Nanobody replacements against a Bacillota DUF1667 protein

This site on a DUF1667 domain-containing protein from Bacillota mixes aliphatic side chains with acidic and basic ones across helix, strand and loop. A binder has to cover the nonpolar surface while leaving charges and backbone polar groups either solvated or paired.

Target sequence: MKLTCIVCPLGCDIEIEEDDGKILNISGYNCPRGKLFAQTEFFNPQRMVTTIVSLDGADHPYLPVISDGEVPKKKLKHCIELLKTTRVQAPVTMGDIVLENILDTGINIIAAKTATLEK

Starting nanobody (VHH): QVQLVETGGGLVQPGGSLKLSCAASGSIDSIISMGWYRQAPGKQRELVATMISNGSPYSEDSVKGRFTISRDNAKNTVYLQMNSLKPEDTAVYYCNAYVRSGLVKMYWGQGTQVTVSS

Predicted starting complex, target first:
């Protein structure tokens, strides 16, 4: 993992050697604050949530959804498991909130596509 | 309308046990998940444990092995068995649920105080 330190004007190029979520080594920093910055960025990675939910009342059984911001990586598996059991009723418009404040992150899951009622 | 009703908080000595209970009632089409968050004084609210409707449990690392979440589907009730309690577990514990009642919405209980002290 490679980072540019933003703590001071030097802009150090930091390299983190890691294995399975553990830091093995941090190099390239020139001050204690640079090391701390690297540890913080490593332990709190963020990701967008993109997946599908079950869809009722349309001519297809799934609705693509996306988060409207990033969530902590450590919560991602739980987000996906929660969304696998979530059902949405057509009609739904792109951008509609499907699930509010996922796992108390302040981030919503929204419809990535419009789905109309089946005739 | 959905209501979450919590019971089981209290004062306990370190090493002791408590069992929290939360029941959901009202207009419920389905429960997507139920679980527990906690907020200690001066700290942000954090997830403790949750049970997804497919039976998948999740627990925060600091409580794994000590706290067990379980569910009674017939009663729409979730339980948190808290063992080997430590002073750092002192917090207000909130029931939390995602419930489909037309739309899927997030609901909170009123909170129950858990205090672990000698």
């Amino acid at each position: 993992m490679k980072l540019t330190c933003i703590v001071c004007p030097l802009g150090c190029d930091i390299e983190i050697e890691e294995d399975d979520g553990k830091i093995l080594n941090i190099s390239g920093y020139n001050c204690p604050r640079g090391k701390l910055f690297a540890q913080t960025e490593f332990f709190n990675p963020q990701r967008m949530v993109t997946t599908i939910v079950s869809l009722d009342g349309a001519d297809h059984p799934y609705l693509p959804v996306i988060s409207d911001g990033e969530v902590p990586k450590k919560k991602l598996k739980h987000c996906i498991e929660l969304l696998k059991t979530t059902r949405v009723q057509a009609p739904v418009t792109m951008g509609d909130i499907v699930l509010e404040n996922i796992l108390d992150t302040g981030i919503n899951i929204i419809a990535a596509k419009t789905a109309t009622l089946e005739k | 309308q959905v209501q979450l009703v919590e019971t089981g908080g209290g004062l306990v000595q370190p090493g002791g046990s408590l069992k929290l209970s939360c029941a959901a009632s009202g207009s419920i089409d389905s429960i997507i998940s139920m679980g527990w968050y906690r907020q200690a004084p001066g700290k942000q609210r954090e997830l403790v444990a949750t049970m997804i409707s497919n039976g998948s449990p999740y627990s925060e690392d600091s409580v794994k092995g000590r706290f067990t979440i379980s569910r009674d589907n017939a009663k729409n009730t979730v339980y948190l068995q808290m063992n080997s309690l430590k002073p750092e577990d002192t917090a207000v514990y909130y029931c939390n649920a995602y419930v489909r009642s037309g739309l899927v919405k997030m609901y909170w209980g009123q909170g129950t105080q858990v205090t672990v002290s000698s």

All structures and binding outcomes here are computational estimates, and none has been measured. Numbering is sequential along each chain, not an antibody scheme. Each variant is built from and compared with the reference, the best design so far, which stays in place unless a change is noted.

I52Y/Y98D is predicted to bind far worse than the starting design. In the reference, CDR2 Ile52 rests on target helix residues His78, Glu81, Leu82 and Thr85. CDR3 Tyr98 covers target Leu82 and Leu99 and hydrogen-bonds to the backbone of Glu100, Asn101 and Leu103. The variant has no reliable pose, so neither replacement can be singled out.

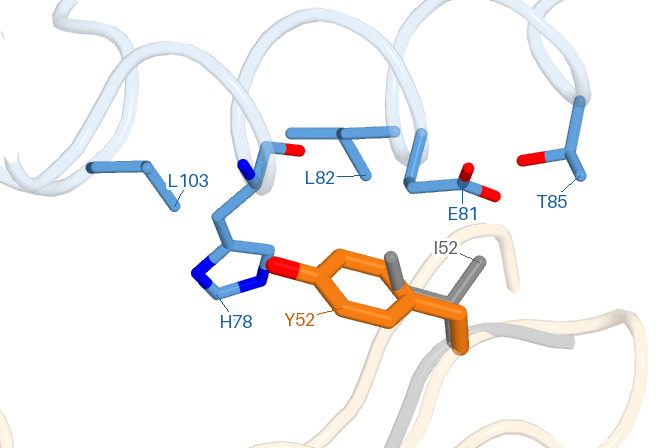
I52Y overlaid on the reference pose near target His78, Glu81, Leu82 and Thr85, with the old side chain gray, the new orange and target residues blue. Dashes in these pictures mark polar contacts in a single prediction; only those that persist from model to model count as bonds in the text.

I52F/Y98F gives a large predicted loss, and its placement is uncertain. Binder Phe98 lacks the hydroxyl that can bond to the target backbone, while Phe52 adds bulk against the helix. Either could contribute.

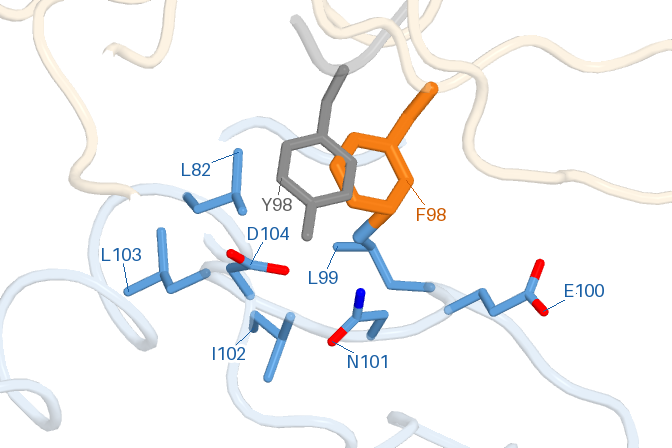
Y98F beside target Leu82 and Leu99 through Asp104.

I32R/I52T underperforms badly in silico. CDR1 Ile32, which only grazes target Leu82, Thr85 and Thr86, becomes charged, and binder position 52 becomes smaller and polar. No dependable pose emerges, but poorer nonpolar cover of the helix is plausible.

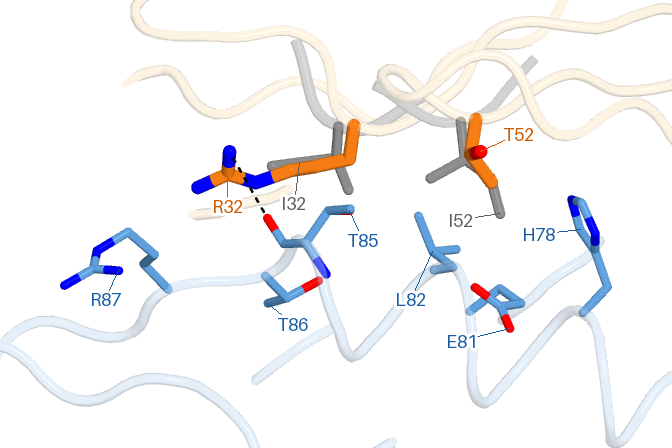
I32R/I52T near target Glu81, Leu82, Thr85 and Thr86.

I52L/Y98D is less likely to bind, by the model. Leucine keeps binder position 52 aliphatic, but aspartate puts a charge where a ring covered target Leu82 and Leu99. That looks unfavorable, although the new contacts are unresolved.

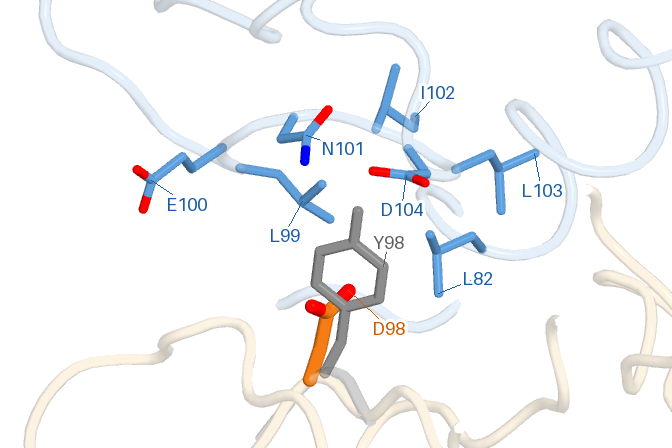
Y98D overlaid on the reference pose near target Leu82 and Leu99.

For I52R/Y58I, the predicted loss is large. Both original CDR2 residues lean on target His78, so this variant may disturb that patch from two positions at once. The model cannot place it confidently.

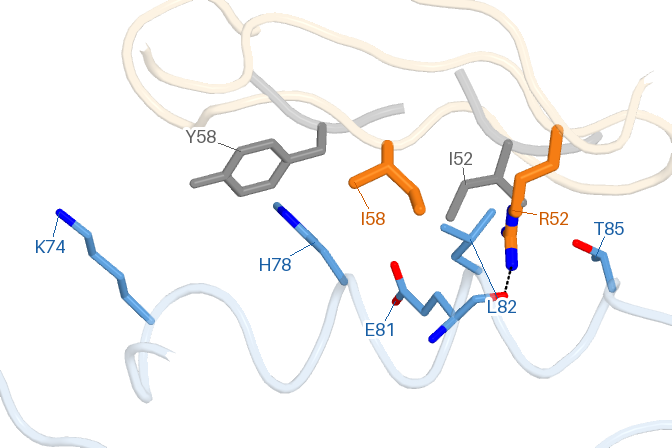
I52R/Y58I near target His78, Glu81 and Leu82.

S33R/V104P is predicted to bind much worse. CDR1 Ser33 only brushes target Leu82, as CDR3 Val104 does target Arg87 and Val98. These faint contacts do not explain the result, and the variant offers no trustworthy pose.

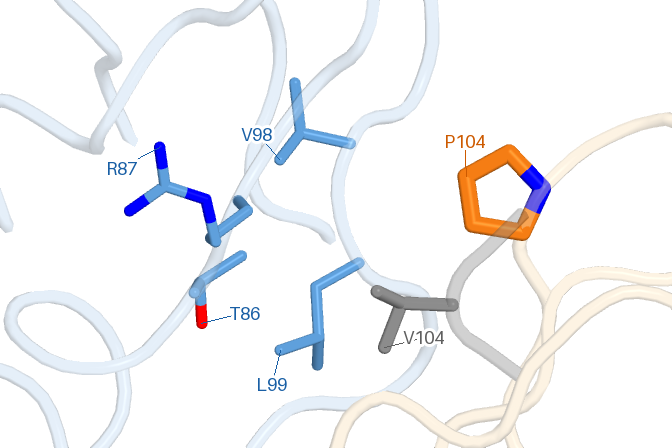
V104P near target Thr86, Arg87, Val98 and Leu99.

Y58R/L103Y gives a large predicted gain and becomes the reference. Binder Arg58 still touches target His78 and adds a salt bridge to Glu81. In CDR3, where Leu103 had no steady partner, Tyr103 lies against target Ile97, Val98 and Glu100 and hydrogen-bonds to Glu100. Binder Val104 now pairs its backbone with target Val98 and Glu100, although Tyr98 gives up its bond to the latter. The new ring may seat CDR3 along this loop, but the two replacements are not separated here.

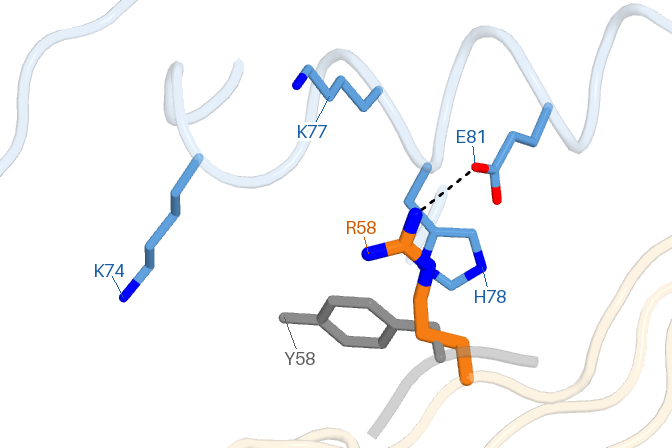
Y58R near target Lys74, Lys77, His78 and Glu81.

I52L/Y103V underperforms the new reference in silico. Binder Leu52 keeps isoleucine's contacts with target Glu81, Leu82 and Thr85, whereas Val103 reaches only target Ile97 and loses the hydrogen bond to Glu100. Reduced loop coverage is the likelier cause.

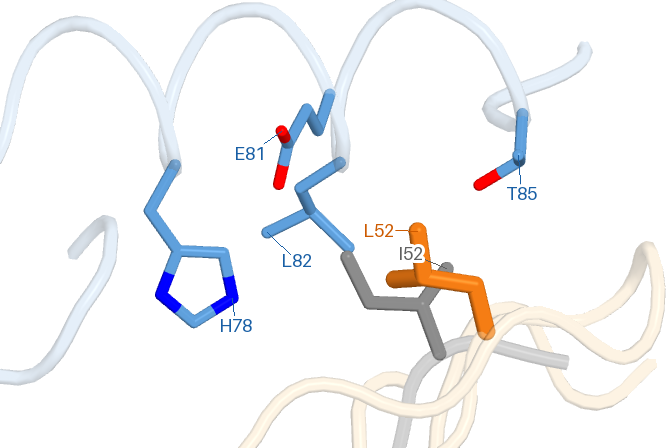
I52L beside target Glu81, Leu82 and Thr85.

With Y98W, the nanobody is far less likely to bind, by the model. No reliable pose remains. The larger indole presumably cannot reproduce tyrosine's fit over target Leu82 and Leu99 together with its bonds to the Asn101 and Leu103 backbone.

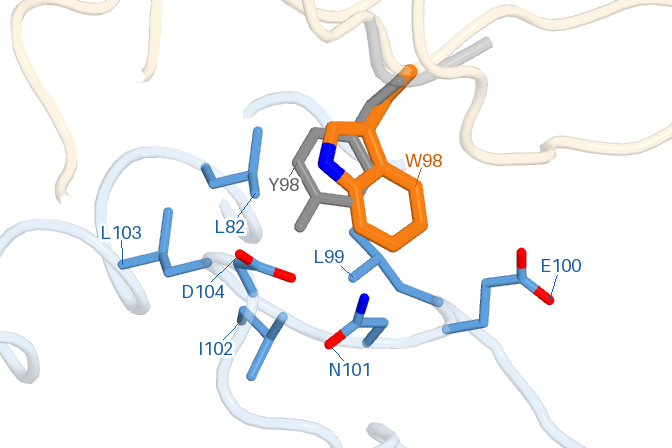
Y98W overlaid on the reference pose near target Leu82, Leu99, Asn101 and Leu103.

R58Q leaves predicted binding about the same. Binder Gln58 loses contact with target His78 and trades the Glu81 salt bridge for a hydrogen bond. A positive charge here therefore seems dispensable.

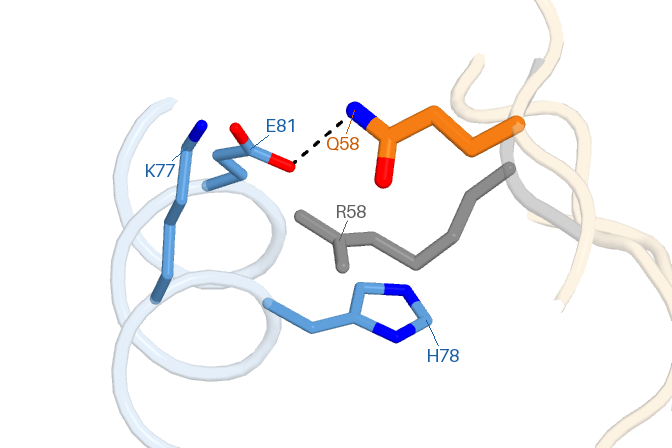
R58Q near target Lys77, His78 and Glu81.

T50Y performs much like the reference in silico. CDR2 Tyr50 keeps threonine's contact with target His78 and adds a hydrogen bond to Glu81, but binder Arg58 comes away from that histidine. The changes may cancel.

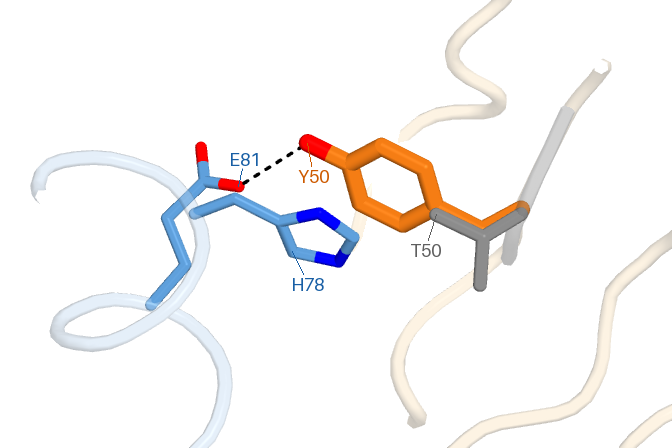
T50Y beside target His78 and Glu81.

Y103A is predicted to bind worse. Alanine scarcely reaches target Ile97 and Val98, and the bonds from binder Tyr103 and the Met106 backbone to target Glu100 disappear. This single replacement supports a contribution from the tyrosine side chain itself.

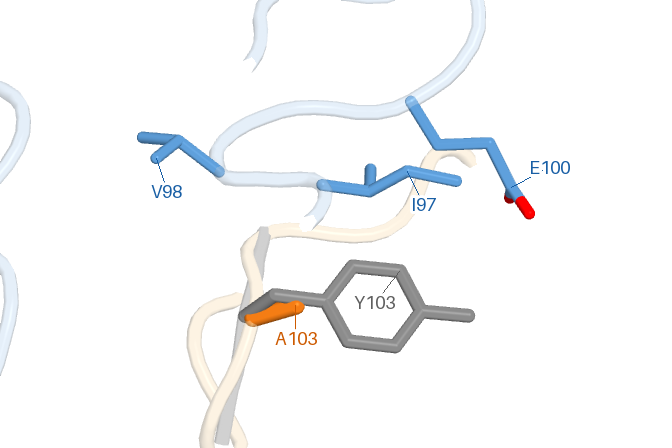
Y103A near target Ile97, Val98 and Glu100.

I52R/Y103F brings a large predicted loss, with no dependable pose. It puts a long, charged side chain where binder Ile52 meets target Leu82 and removes the hydroxyl from binder Tyr103. The value of that hydroxyl alone remains unknown.

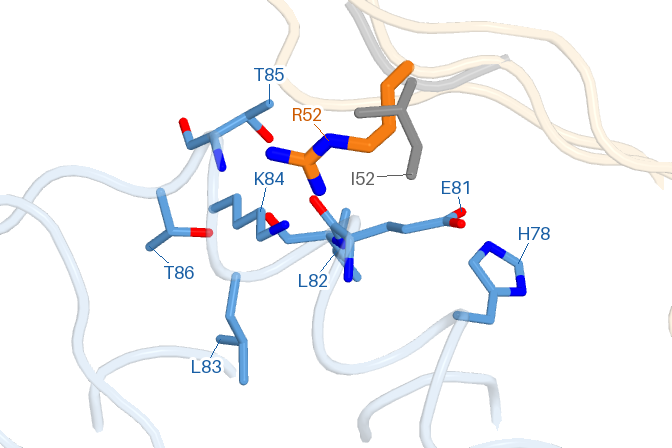
I52R overlaid on the reference pose near target Glu81, Leu82 and Thr85.

R100Y is predicted to bind about as well as the reference. CDR3 Arg100 sits against the like charge of target Arg87. Tyrosine removes that pairing, touches target Arg87 and Val88 and hydrogen-bonds to Asp56. Binder Tyr103 meanwhile loses its packing against target Glu100, which may offset the additions.

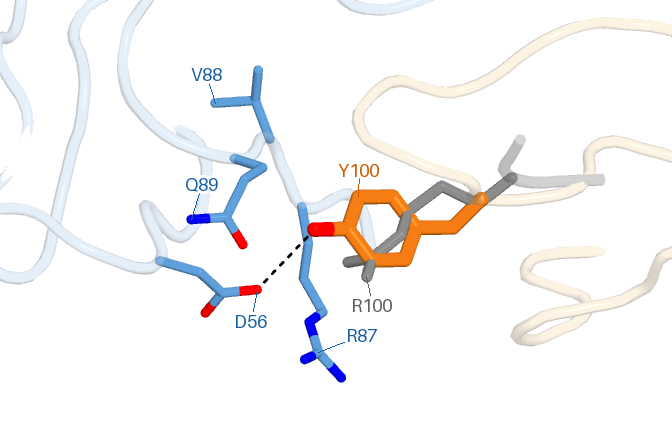
R100Y near target Asp56, Arg87, Val88 and Gln89.

Y98T/R100V strongly underperforms in silico, and its pose is uncertain. Threonine is probably too short to span the target's leucines and loop backbone as tyrosine does. Valine's side chain also cannot replace the hydrogen bond from binder Arg100 to the target Arg87 backbone.

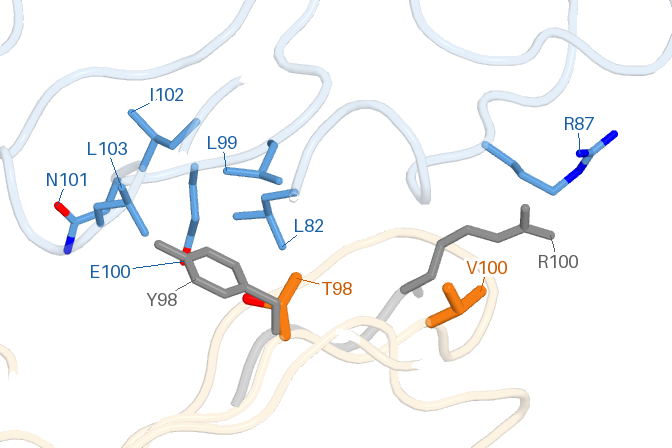
Y98T/R100V overlaid on the reference pose near target Leu82, Arg87 and Leu99.

G102K is a predicted gain and is carried forward. Neither glycine nor lysine at this CDR3 position holds a steady target contact, although binder Thr50 gains a hydrogen bond to target His78. Local contacts do not explain the gain; replacing glycine might restrict the loop's flexibility.

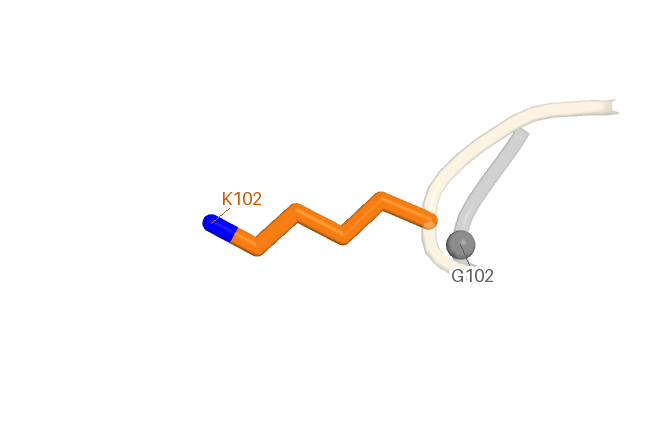
G102K, with no target residue near enough to draw.

R58Y/R100N outperforms the reference in silico and takes its place. Binder position 58 returns to tyrosine, giving up the salt bridge and lying against target Lys75 and His78. Neutral Asn100 keeps arginine's bond to the target Arg87 backbone, adds one to the Thr85 backbone and touches Thr86. The pose shifts, bringing binder Ile32 onto target Leu82 and Thr86 and breaking the salt bridge between framework Arg45 and target Asp104. Binder Tyr98 also loses its bond to target Leu103. A short amide may suit this exposed backbone, but the gain belongs to the pair.

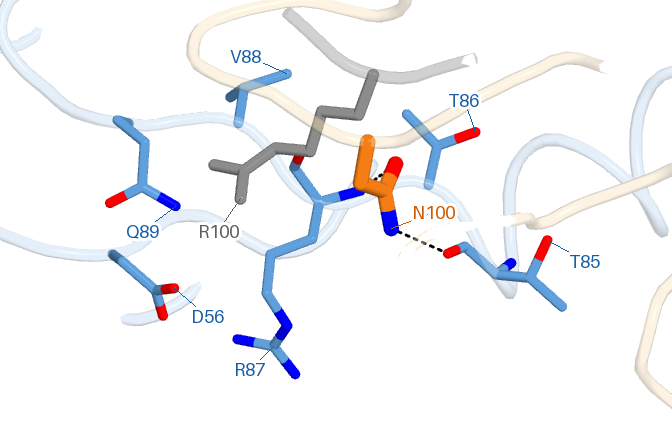
R100N near target Thr85, Thr86 and Arg87.

Y98L/V104L is much less likely to bind, by the model. Binder Leu98 still covers target Leu82 and Leu99 but loses the bonds to the Glu100 and Asn101 backbone. Binder Leu104 keeps valine's packing but loses its backbone pairing with target Val98. Bonds that binder Lys102 makes to target Gln89 and Pro91 in the current reference also vanish. Nonpolar contact alone appears insufficient.

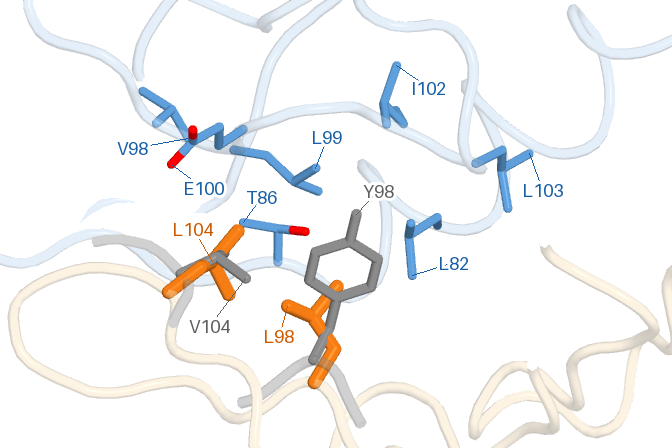
Y98L/V104L near target Leu82, Thr86, Val98 and Leu99.

I52F is predicted to bind worse. The ring keeps isoleucine's contacts with target Glu81 and Leu82 and adds His78, but the pose shifts. Framework Arg45 regains its salt bridge, while framework Leu47 loses its hold on target Leu103 and Asp104. Extra bulk at the helix may force a poorer overall fit.

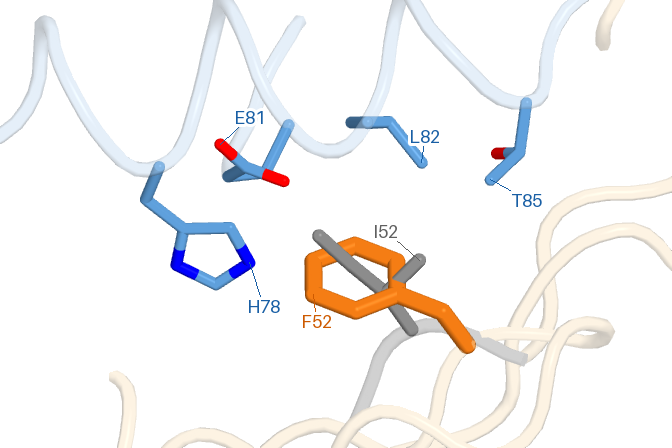
I52F beside target His78, Glu81, Leu82 and Thr85.

The best design overall carries R100N/G102K/L103Y and is predicted to bind far better than the start, with a confidently modelled interface.

Final sequence: QVQLVETGGGLVQPGGSLKLSCAASGSIDSIISMGWYRQAPGKQRELVATMISNGSPYSEDSVKGRFTISRDNAKNTVYLQMNSLKPEDTAVYYCNAYVNSKYVKMYWGQGTQVTVSS

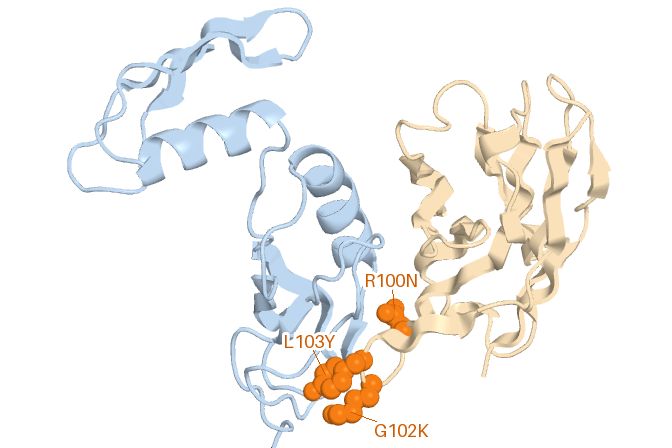
The final complex, with the target pale blue, the binder pale orange and the R100N/G102K/L103Y side chains as orange spheres.

The predictions favor a CDR3 that combines nonpolar packing with hydrogen bonds to the target backbone. Binder Tyr98 does both, over target Leu82 and Leu99 and along Glu100 and Asn101. Tyrosine is also favored at binder position 103, where it ends up against target Val88, Val92 and Val98 and bonded to Asp96. Nearby, the best design uses a small amide at 100 for the target Thr85 and Arg87 backbone, lysine at 102 for that of Gln89 and Pro91, and valine at 104 to pair with Val98.

Against the target helix, the predictions favor compact, aliphatic isoleucine at binder position 52, while 50 accepts threonine or tyrosine and 58 accepts tyrosine, arginine or glutamine. They argue against replacing binder Tyr98, shrinking Tyr103, enlarging Ile52 or trading backbone hydrogen bonds for packing alone.